Mutating a nanobody against aspartate racemase

The target was aspartate racemase from a Thermotogota bacterium.

Target sequence: MKILGVIGGMGPLATCEFYRRLIEKTPAQRDQDHIHVIIDSYPQIPDRTAHLLGKGEDPLPYLIESARRLRDAGAEVLCMPCNTAHAFFEDLAPSVDIPILNMIELTMEHVAQFSRSAVILATDGTIASGVYQKAAKKQGLLLHELHPKLQKKLMEVIYTIKSGELTRGKDEIRNIIELHKDETLIAACTEISIVTQGMKGIVDAMDILVEHVISTCLS

Starting nanobody, numbered sequentially along its chain: QVQLQESGGGLVQAGGSLRLSCAASGRIDSNYAMGWFRQAPGKEREFVAAVFVSSDSTYNADSVKGRFTISRDNAKNTVSLQMNSLKPEDTAVYYCAARNLAHYRRGDDNYWGQGTQVTVSS

Folding the sequences together gives this model.
């Protein structure tokens, strides 16, 4: 059994949701069957999208600090339940001598086993960062983005969910899903993941990370 | 290659308004954000506003929020900055930018205009 460290707080609710799913999906009959998890919920890490736009402080030093704190505390493998933070993965991963799981690479590897193509449901910041496009290219997967008009609507749905209108957000996301019912969809955003949990035809990046953490830490 | 041409700078009294425009030529895809930066004498270049090509969603620096509005014409490949309630501290050279956010750290495929002067007199 390996000790998991979570570079978290991006946002705190996404970190909470990741841990909840990890508990639910771990085959355990008693507390001691669960993975030893160290969570660094560090919401002071500067906004990733803002920095990419040139607006804000560089999050990379904070990500490195968190990774090292977790390693020093005894973590043997790290993960980041944040899509946009993976824009910094190539600089972050070599800063510590323990592996950091790449949620995006793992998701694209999984999709490529079952499909030639997929449609990504993500924020503008995640799309612009190129993290999914790069990983899809490595797998030979055709990754499609929503038409700009639908992408704008998706951003509105995400803000609806952030405002706490979960029922309305779930109803609105169903319209987008219906338009793509013959395609493999990737839920690559926490808000989307929350309202699409359990829906058929959707590959959820957070769920893929959880499954790989279980496989890695309980092997 | 992308080329950017700014227009609309000038001299204005405090409290006044100006509208900057930037025409882009060349290919810009969803990895890009278009926007405005500014640089006052003796200071570093700072972010003003941006719009995502993927959806036309916008972001403003806190110092200009509520006063400046960025917009993009997706058919014409142009971006505009409406600047209202101008203050002397808004005085700077304003640069249009088209930046590839997948390559932001390397600087590859980042394009800048030559700048347009905005001067706000008290």
């Amino acid at each position: 059994m390996k000790i998991l460290g979570v570079i978290g707080g991006m946002g705190p609710l996404a970190t909470c949701e990741f841990y909840r799913r990890l508990i639910e999906k771990t085959p355990a009959q008693r507390d001691q069957d669960h993975i030893h998890v160290i969570i660094d919920s560090y919401p002071q890490i500067p906004d990733r999208t803002a920095h990419l736009l040139g607006k804000g402080e560089d999050p990379l030093p904070y990500l490195i600090e968190s990774a090292r704190r977790l390693r020093d505390a005894g973590a043997e493998v790290l993960c980041m339940p944040c899509n946009t933070a993976h824009a910094f993965f190539e600089d972050l991963a070599p800063s510590v001598d323990i592996p950091i799981l790449n949620m995006i690479e793992l998701t694209m590897e999984h999709v490529a086993q079952f499909s030639r193509s997929a449609v990504i449901l993500a924020t503008d910041g995640t799309i612009a960062s190129g993290v999914y496009q790069k990983a899809a290219k490595k797998q030979g997967l055709l990754l499609h983005e929503l038409h700009p008009k639908l992408q704008k609507k998706l951003m509105e749905v995400i803000y609806t969910i952030k405002s706490g209108e979960l029922t309305r957000g779930k109803d609105e996301i169903r319209n987008i899903i219906e338009l793509h019912k013959d395609e493999t969809l990737i839920a690559a955003c926490t808000e989307i993941s929350i309202v699409t949990q359990g829906m058929k035809g959707i590959v959820d990046a957070m769920d893929i990370l959880v499954e790989h953490v279980i496989s890695t830490c309980l092997s | 290659q992308v080329q950017l041409q700014e227009s609309g700078g000038g001299l204005v009294q405090a409290g006044g308004s100006l509208r900057l425009s930037c025409a882009a030529s060349g290919r810009i895809d969803s990895n890009y954000a278009m926007g405005w930066f500014r640089q006052a004498p003796g200071k570093e270049r700072e972010f003003v506003a941006a719009v995502f090509v993927s959806s036309d969603s916008t972001y403003n620096a806190d110092s200009v929020k509520g006063r400046f509005t960025i917009s993009r014409d997706n058919a014409k490949n142009t971006v505009s900055l409406q600047m209202n309630s101008l203050k002397p501290e808004d005085t700077a050279v304003y640069y249009c930018a088209a930046r590839n956010l997948a390559h932001y750290r390397r600087g590859d495929d980042n394009y800048w205009g030559q700048g347009t002067q905005v001067t706000v007199s008290s």

All structures and binding effects described here were predicted by computation, and none was measured in a laboratory.

The first candidate changed phenylalanine 52 to lysine in the binder's CDR2 loop. This variant was predicted to show far weaker binding than the running best, which was then the starting design. Phe52 had rested against the target's Thr49, Leu53, Asp124, Gly125 and Ala128, whereas the lysine variant could not be placed reliably on the target. A positive charge near Asp124 might look attractive, but a flexible, charged chain probably could not replace a flat, nonpolar ring across this surface.

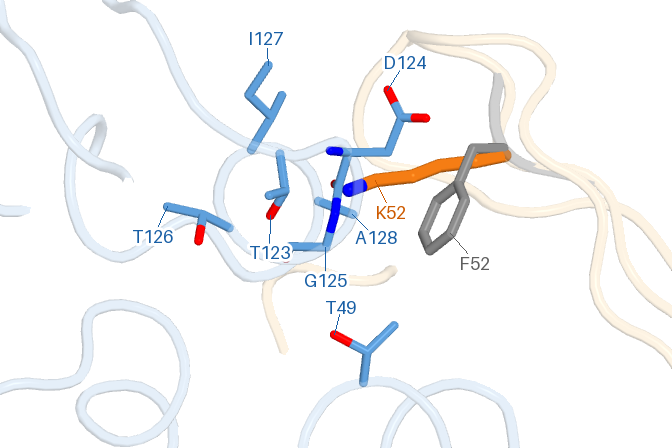
Phenylalanine 52 to lysine, overlaid on the earlier pose, with the old side chain in gray, the new one in orange and target residues including Thr49, Asp124 and Ala128 in blue. Here and below, any dashes link polar atoms that lie close in one sampled model; the description keeps to bonds found in a majority of the models.

The second candidate changed phenylalanine 52 to glycine. Introducing this mutation sharply lowered the binder's predicted affinity, and again no dependable binding mode emerged. Glycine has no side chain to span the target surface between Leu53 and Ala128, and it also makes a loop more flexible. Since no charge was added this time, the missing ring was the simplest explanation shared by both results.

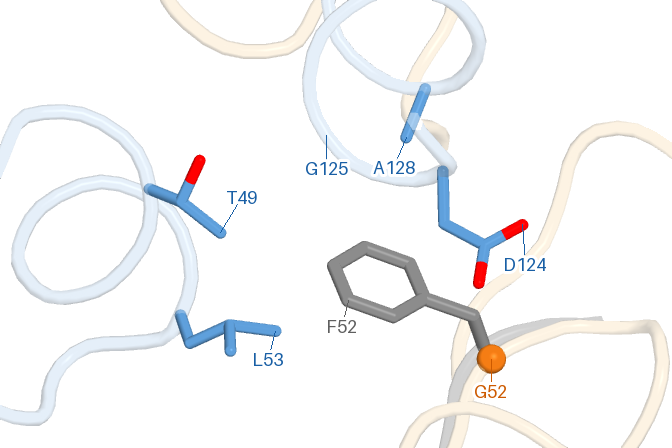
Phenylalanine 52 to glycine, overlaid on the earlier pose, with target Thr49, Leu53, Asp124, Gly125 and Ala128.

Next came tyrosine 59 to alanine, also in CDR2. The mutation was expected to make the nanobody a looser binder than the running best. Tyr59 had leaned on the target's Leu53, which alanine could hardly reach. The binder's Ala50 picked up a contact with that leucine, but a methyl group was apparently too little to make up for the lost side chain.

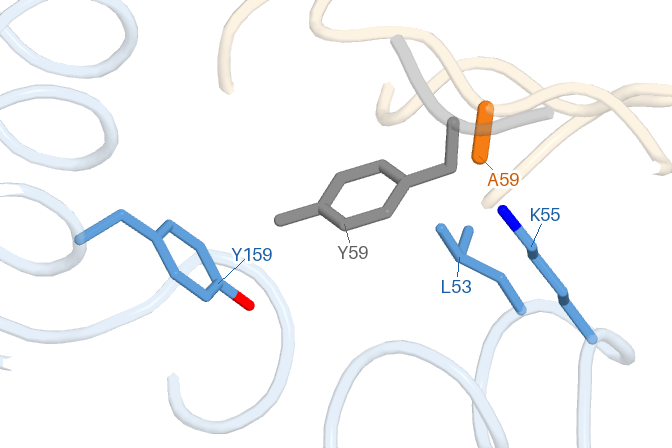
Tyrosine 59 to alanine, with target Leu53, Lys55 and Tyr159.

The fourth candidate changed leucine 101 to serine in CDR3. This form of the binder was modelled as gripping the target much less tightly. Leu101 had sat against the target's Leu52 and Ala128, and with serine the position of the whole nanobody became uncertain. A short, polar side chain presumably left these nonpolar residues poorly covered.

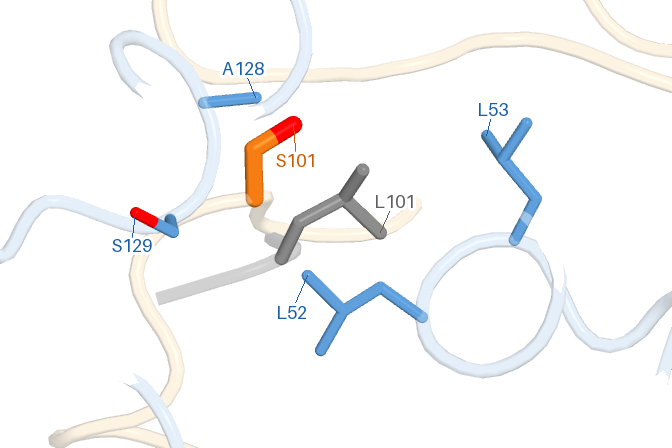
Leucine 101 to serine, overlaid on the earlier pose, with target Leu52, Leu53, Ala128 and Ser129.

The fifth candidate changed leucine 101 to tyrosine. The variant was predicted to bind far more weakly than the running best. No trustworthy complex was obtained, so its new contacts were unknown. Tyrosine offers plenty of nonpolar surface, but its rigid ring and hydroxyl may not have fitted between the target's Leu52 and Ala128. Together with the serine result, this suggested that the site needed the size and shape of leucine as well as its greasiness.

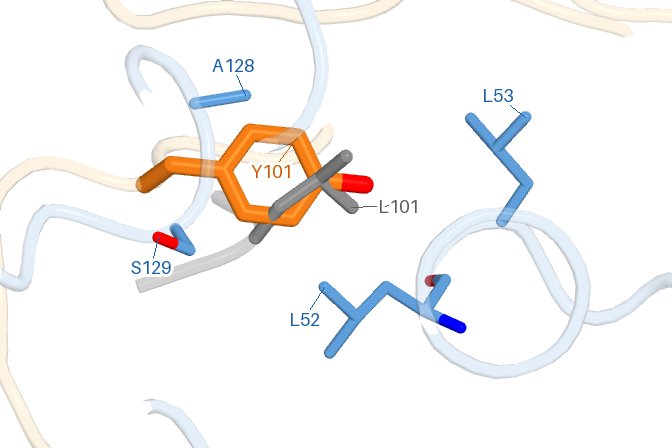
Leucine 101 to tyrosine, overlaid on the earlier pose, with target Leu52, Leu53, Ala128 and Ser129.

Further along CDR3, a candidate changed arginine 105 to threonine. Introducing it lowered the computed affinity. Arg105 had formed salt bridges with the target's Asp58 and Asp91, while the short, neutral threonine only grazed Ala87, Glu90 and Asp91. Elsewhere, the binder's Arg99 lost its hydrogen bond to the backbone of target Leu53, although binder Ala50 gained a contact with that residue. The loss of charge pairing at this acidic patch was the likeliest cause.

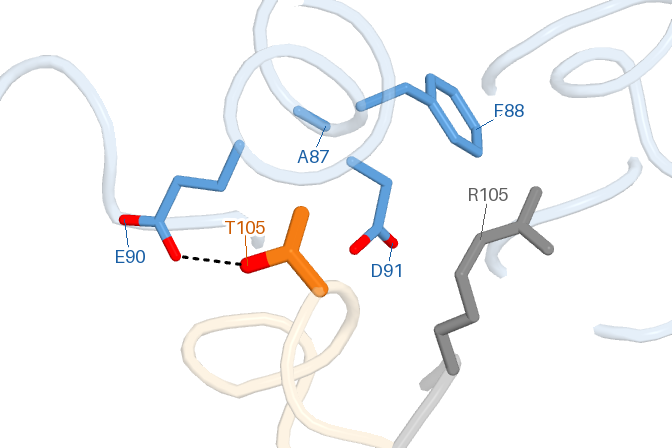
Arginine 105 to threonine, with the old binder overlaid on the new pose beside target Ala87, Phe88, Glu90 and Asp91.

The seventh candidate changed alanine 33 to phenylalanine in CDR1. This was expected to make the nanobody a far looser binder than the running best. Ala33 had only brushed the target's Leu53, and the phenylalanine variant gave no convincing bound arrangement. A light contact need not mean there is spare room, and the ring may have crowded either the target or the neighbouring binder loops.

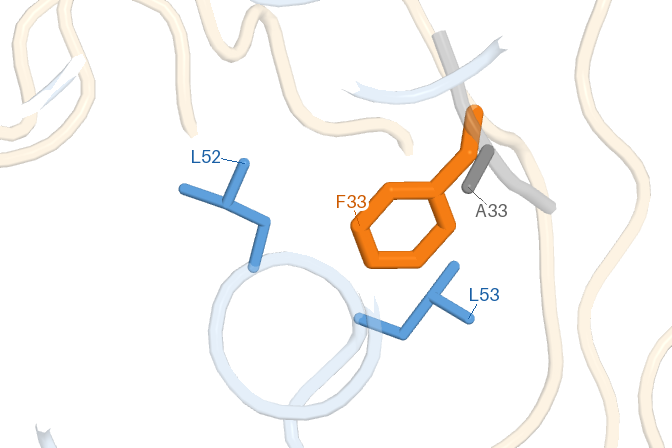
Alanine 33 to phenylalanine, with target Leu52 and Leu53.

The eighth candidate changed tyrosine 104 to valine in CDR3. This form was predicted to grip the target more tightly, and it became the running best. Tyr104 had touched the target's His51, Leu52 and Phe88, of which valine kept only Leu52. However, the binder's neighbouring Arg105 now settled against target Leu60 and Phe88. The smaller residue plausibly kept a useful nonpolar contact while giving the arginine room to lie closer. Val104 was carried forward.

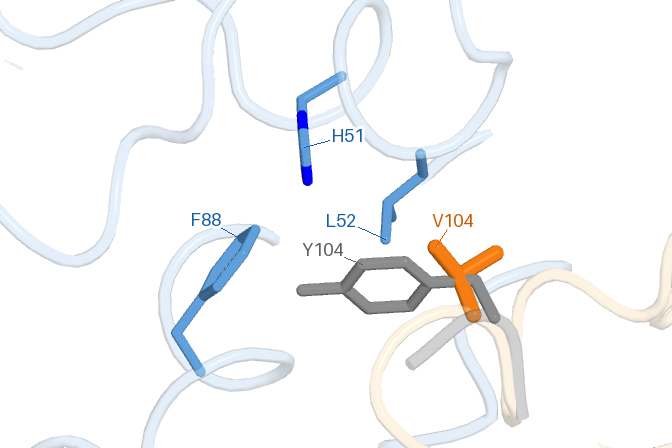
Tyrosine 104 to valine, with target His51, Leu52 and Phe88.

On that background, the next candidate changed phenylalanine 52 to tyrosine. The variant was computed to show far weaker binding than the running best. The ring still met the target's Leu53, Asp124, Gly125 and Ala128, but no longer Thr49. In the binder's framework, Phe47 came away from target Leu53 and Gly54, and Asn60 lost its backbone hydrogen bond to target Lys55. Accommodating the hydroxyl seemed to have shifted the binder, which suggested that even an aromatic replacement had to fit this site closely.

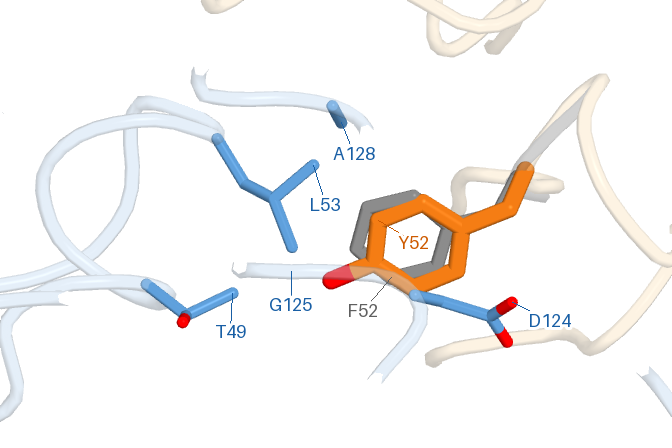
Phenylalanine 52 to tyrosine, with target Thr49, Leu53, Asp124, Gly125 and Ala128.

The tenth candidate changed serine 54 to threonine in CDR2. Introducing it left the predicted affinity about the same, and it was not kept. Ser54 had hydrogen bonded to the target's Asp124, whereas threonine, with its extra methyl group, lay against Ile127 instead. The exchange of a polar contact for a nonpolar one appeared roughly even, perhaps because the binder's Ser55 and Ser57 also served Asp124.

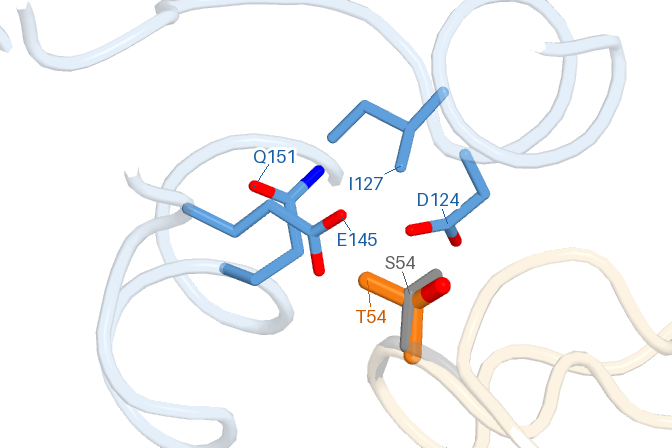
Serine 54 to threonine, with target Asp124, Ile127, Glu145 and Gln151.

Then came valine 104 to phenylalanine. In the prediction, this made the nanobody a looser binder than the running best. The ring kept valine's contact with target Leu52 and also reached Ala87 and Phe88, but the binder's Leu101 lost a contact with target Leu53 that it made in the running best. Both aromatic residues tried at position 104 thus touched more of the target than valine and fared worse, probably because their bulk disturbed the seating of the rest of CDR3.

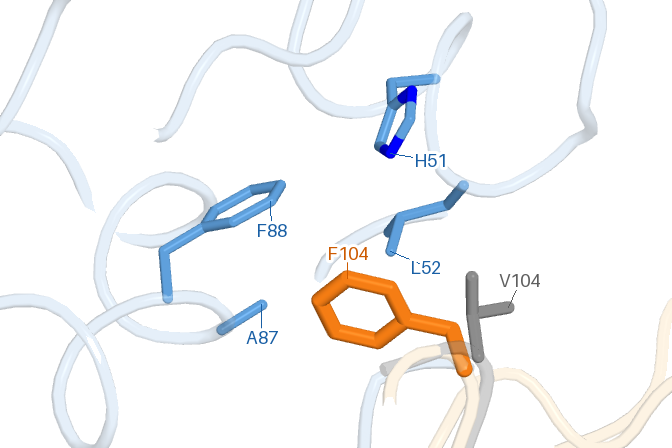
Valine 104 to phenylalanine, with target His51, Leu52, Ala87 and Phe88.

The twelfth candidate changed tyrosine 59 to arginine. This form was modelled as gripping the target more tightly, and it became the running best, carrying both Arg59 and Val104. Arginine lay against the target's Leu53 just as tyrosine had, so the contacts did not explain the gain. Its long hydrocarbon stem could presumably supply the reach that alanine had lacked, but no new salt bridge was seen.

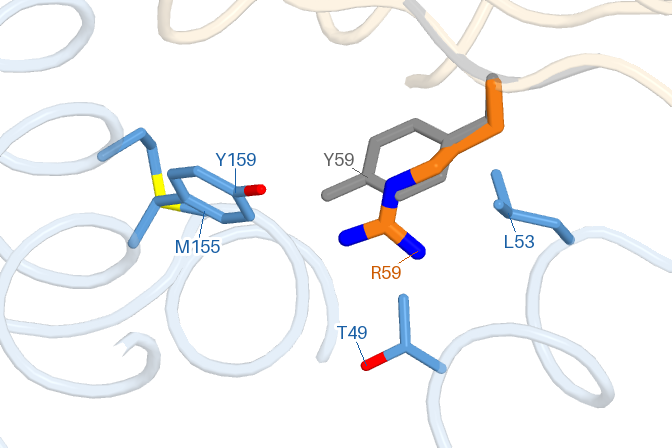
Tyrosine 59 to arginine, with target Thr49, Leu53, Met155 and Tyr159.

The next candidate changed serine 30 to proline in CDR1. The variant was expected to show much weaker binding than the new running best. Ser30 had hydrogen bonded to the target's Glu145, which proline scarcely touched. The binder's Asn31 lost its hydrogen bonds to the backbone of target Ile127 and Ala128 and simply rested on Ala128, while binder Phe52 lost contact with target Gly125. A hydrogen bond from binder Arg99 to the target's Leu53 backbone and packing of binder Arg105 against target Asp91 were gained but did not compensate. Proline lacks a hydroxyl and constrains the backbone, so it probably spoiled its neighbour's geometry as well as removing a bond of its own.

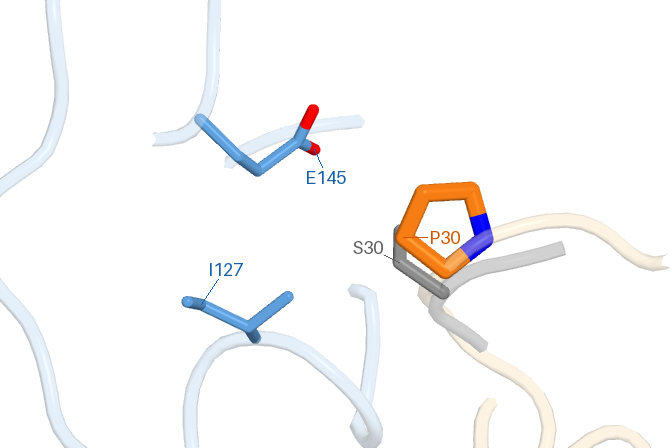
Serine 30 to proline, with target Ile127 and Glu145.

Leucine 101 to tyrosine was then tried again, now alongside Arg59 and Val104. Introducing it greatly lowered the predicted affinity. In the running best, Leu101 nestled against the target's Leu52, Leu53 and Ala128, and the tyrosine variant once more had no reliable placement. The mutations kept elsewhere had apparently not made room for a ring here.

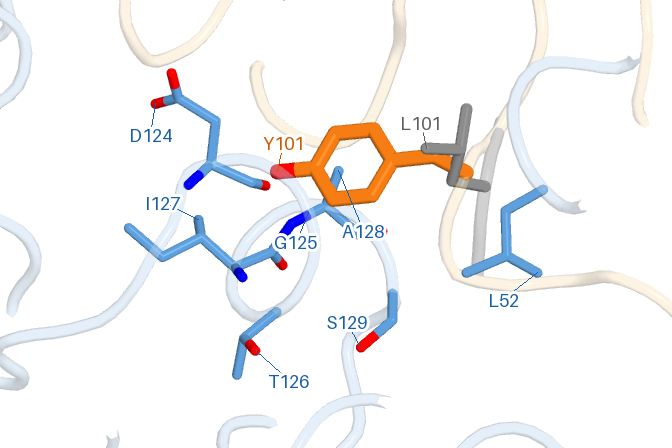
Leucine 101 to tyrosine, overlaid on the earlier pose, with target Leu52 and the stretch from Asp124 to Ser129.

Another CDR3 candidate changed arginine 99 to tyrosine. This was predicted to make the nanobody a much looser binder than the running best. In that design, Arg99 had hydrogen bonded to the backbone of target Leu52 and lain along Leu53. With tyrosine, the complex could not be modelled with any certainty. A stiff ring probably could not copy the way arginine bends along a nonpolar side chain while donating a hydrogen bond to a backbone carbonyl.

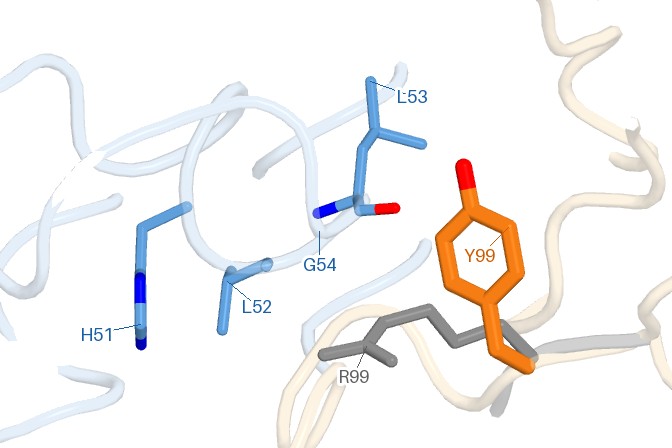
Arginine 99 to tyrosine, overlaid on the earlier pose, with target His51, Leu52, Leu53 and Gly54.

The sixteenth candidate changed serine 55 to proline in CDR2. This form was computed to grip the target far less tightly. Ser55 had hydrogen bonded to the target's Asp124 and sat against Gln151 and Lys152, and the proline variant yielded no credible binding mode. Proline removed the hydroxyl and the backbone amide hydrogen, and it may also have distorted the loop that presented the binder's Phe52, Ser54 and Ser57.

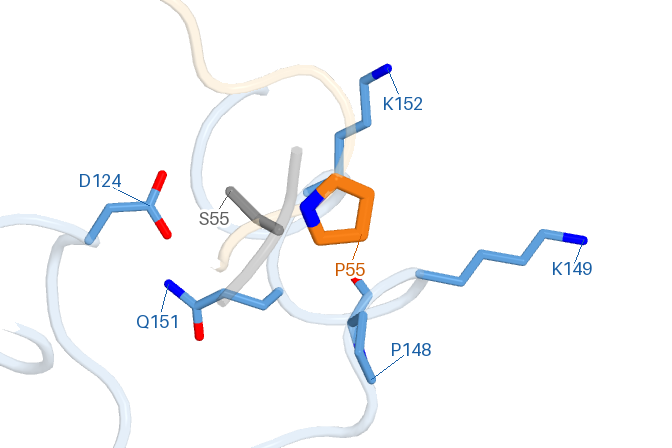
Serine 55 to proline, overlaid on the earlier pose, with target Asp124, Pro148, Gln151 and Lys152.

The best design overall was the twelfth candidate, which combined tyrosine 104 to valine with tyrosine 59 to arginine. It was predicted to bind far better than the starting nanobody, and its interface was modelled with confidence.

Final sequence: QVQLQESGGGLVQAGGSLRLSCAASGRIDSNYAMGWFRQAPGKEREFVAAVFVSSDSTRNADSVKGRFTISRDNAKNTVSLQMNSLKPEDTAVYYCAARNLAHVRRGDDNYWGQGTQVTVSS

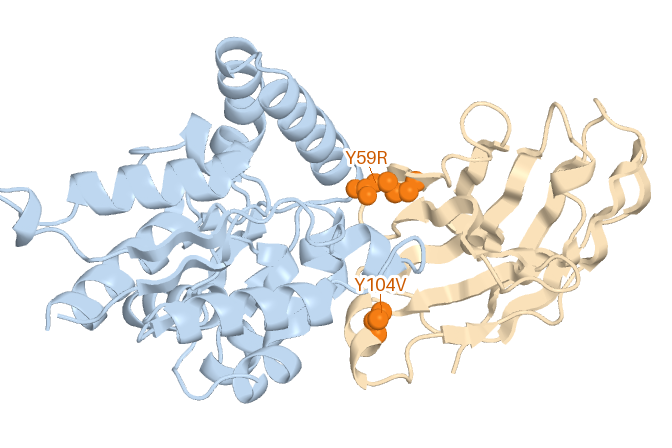
The whole final complex, with the target in pale blue, the binder in pale orange and the changed side chains, Arg59 and Val104, as orange spheres.

Taken together, the predictions favored a binder that covered the target's Leu52, Leu53 and Ala128 with closely fitting nonpolar groups. On the binder, that meant phenylalanine at 52 and leucine at 101, with framework Phe37 and Phe47 lying against the target's Leu53 to Lys55 stretch. Binder position 59 needed enough length to reach target Leu53, with arginine the best of those tried, while position 104 did better with compact valine than with an aromatic ring.

Around that core, the predictions favored binder Arg99 for bonding to the target's backbone and Arg105 for pairing with target Asp58 and Asp91. Small polar binder residues supplied further hydrogen bonds: Ser30 to target Glu145, Asn31 to the target backbone at Ile127 and Ala128, and Ser54, Ser55 and Ser57 to target Asp124, with threonine tolerated at 54. The binder changes to avoid were proline at 30 or 55, aromatic rings at 33, 99, 101 or 104, short side chains at 52, 59, 101 or 105, and a charge or even an added hydroxyl at 52.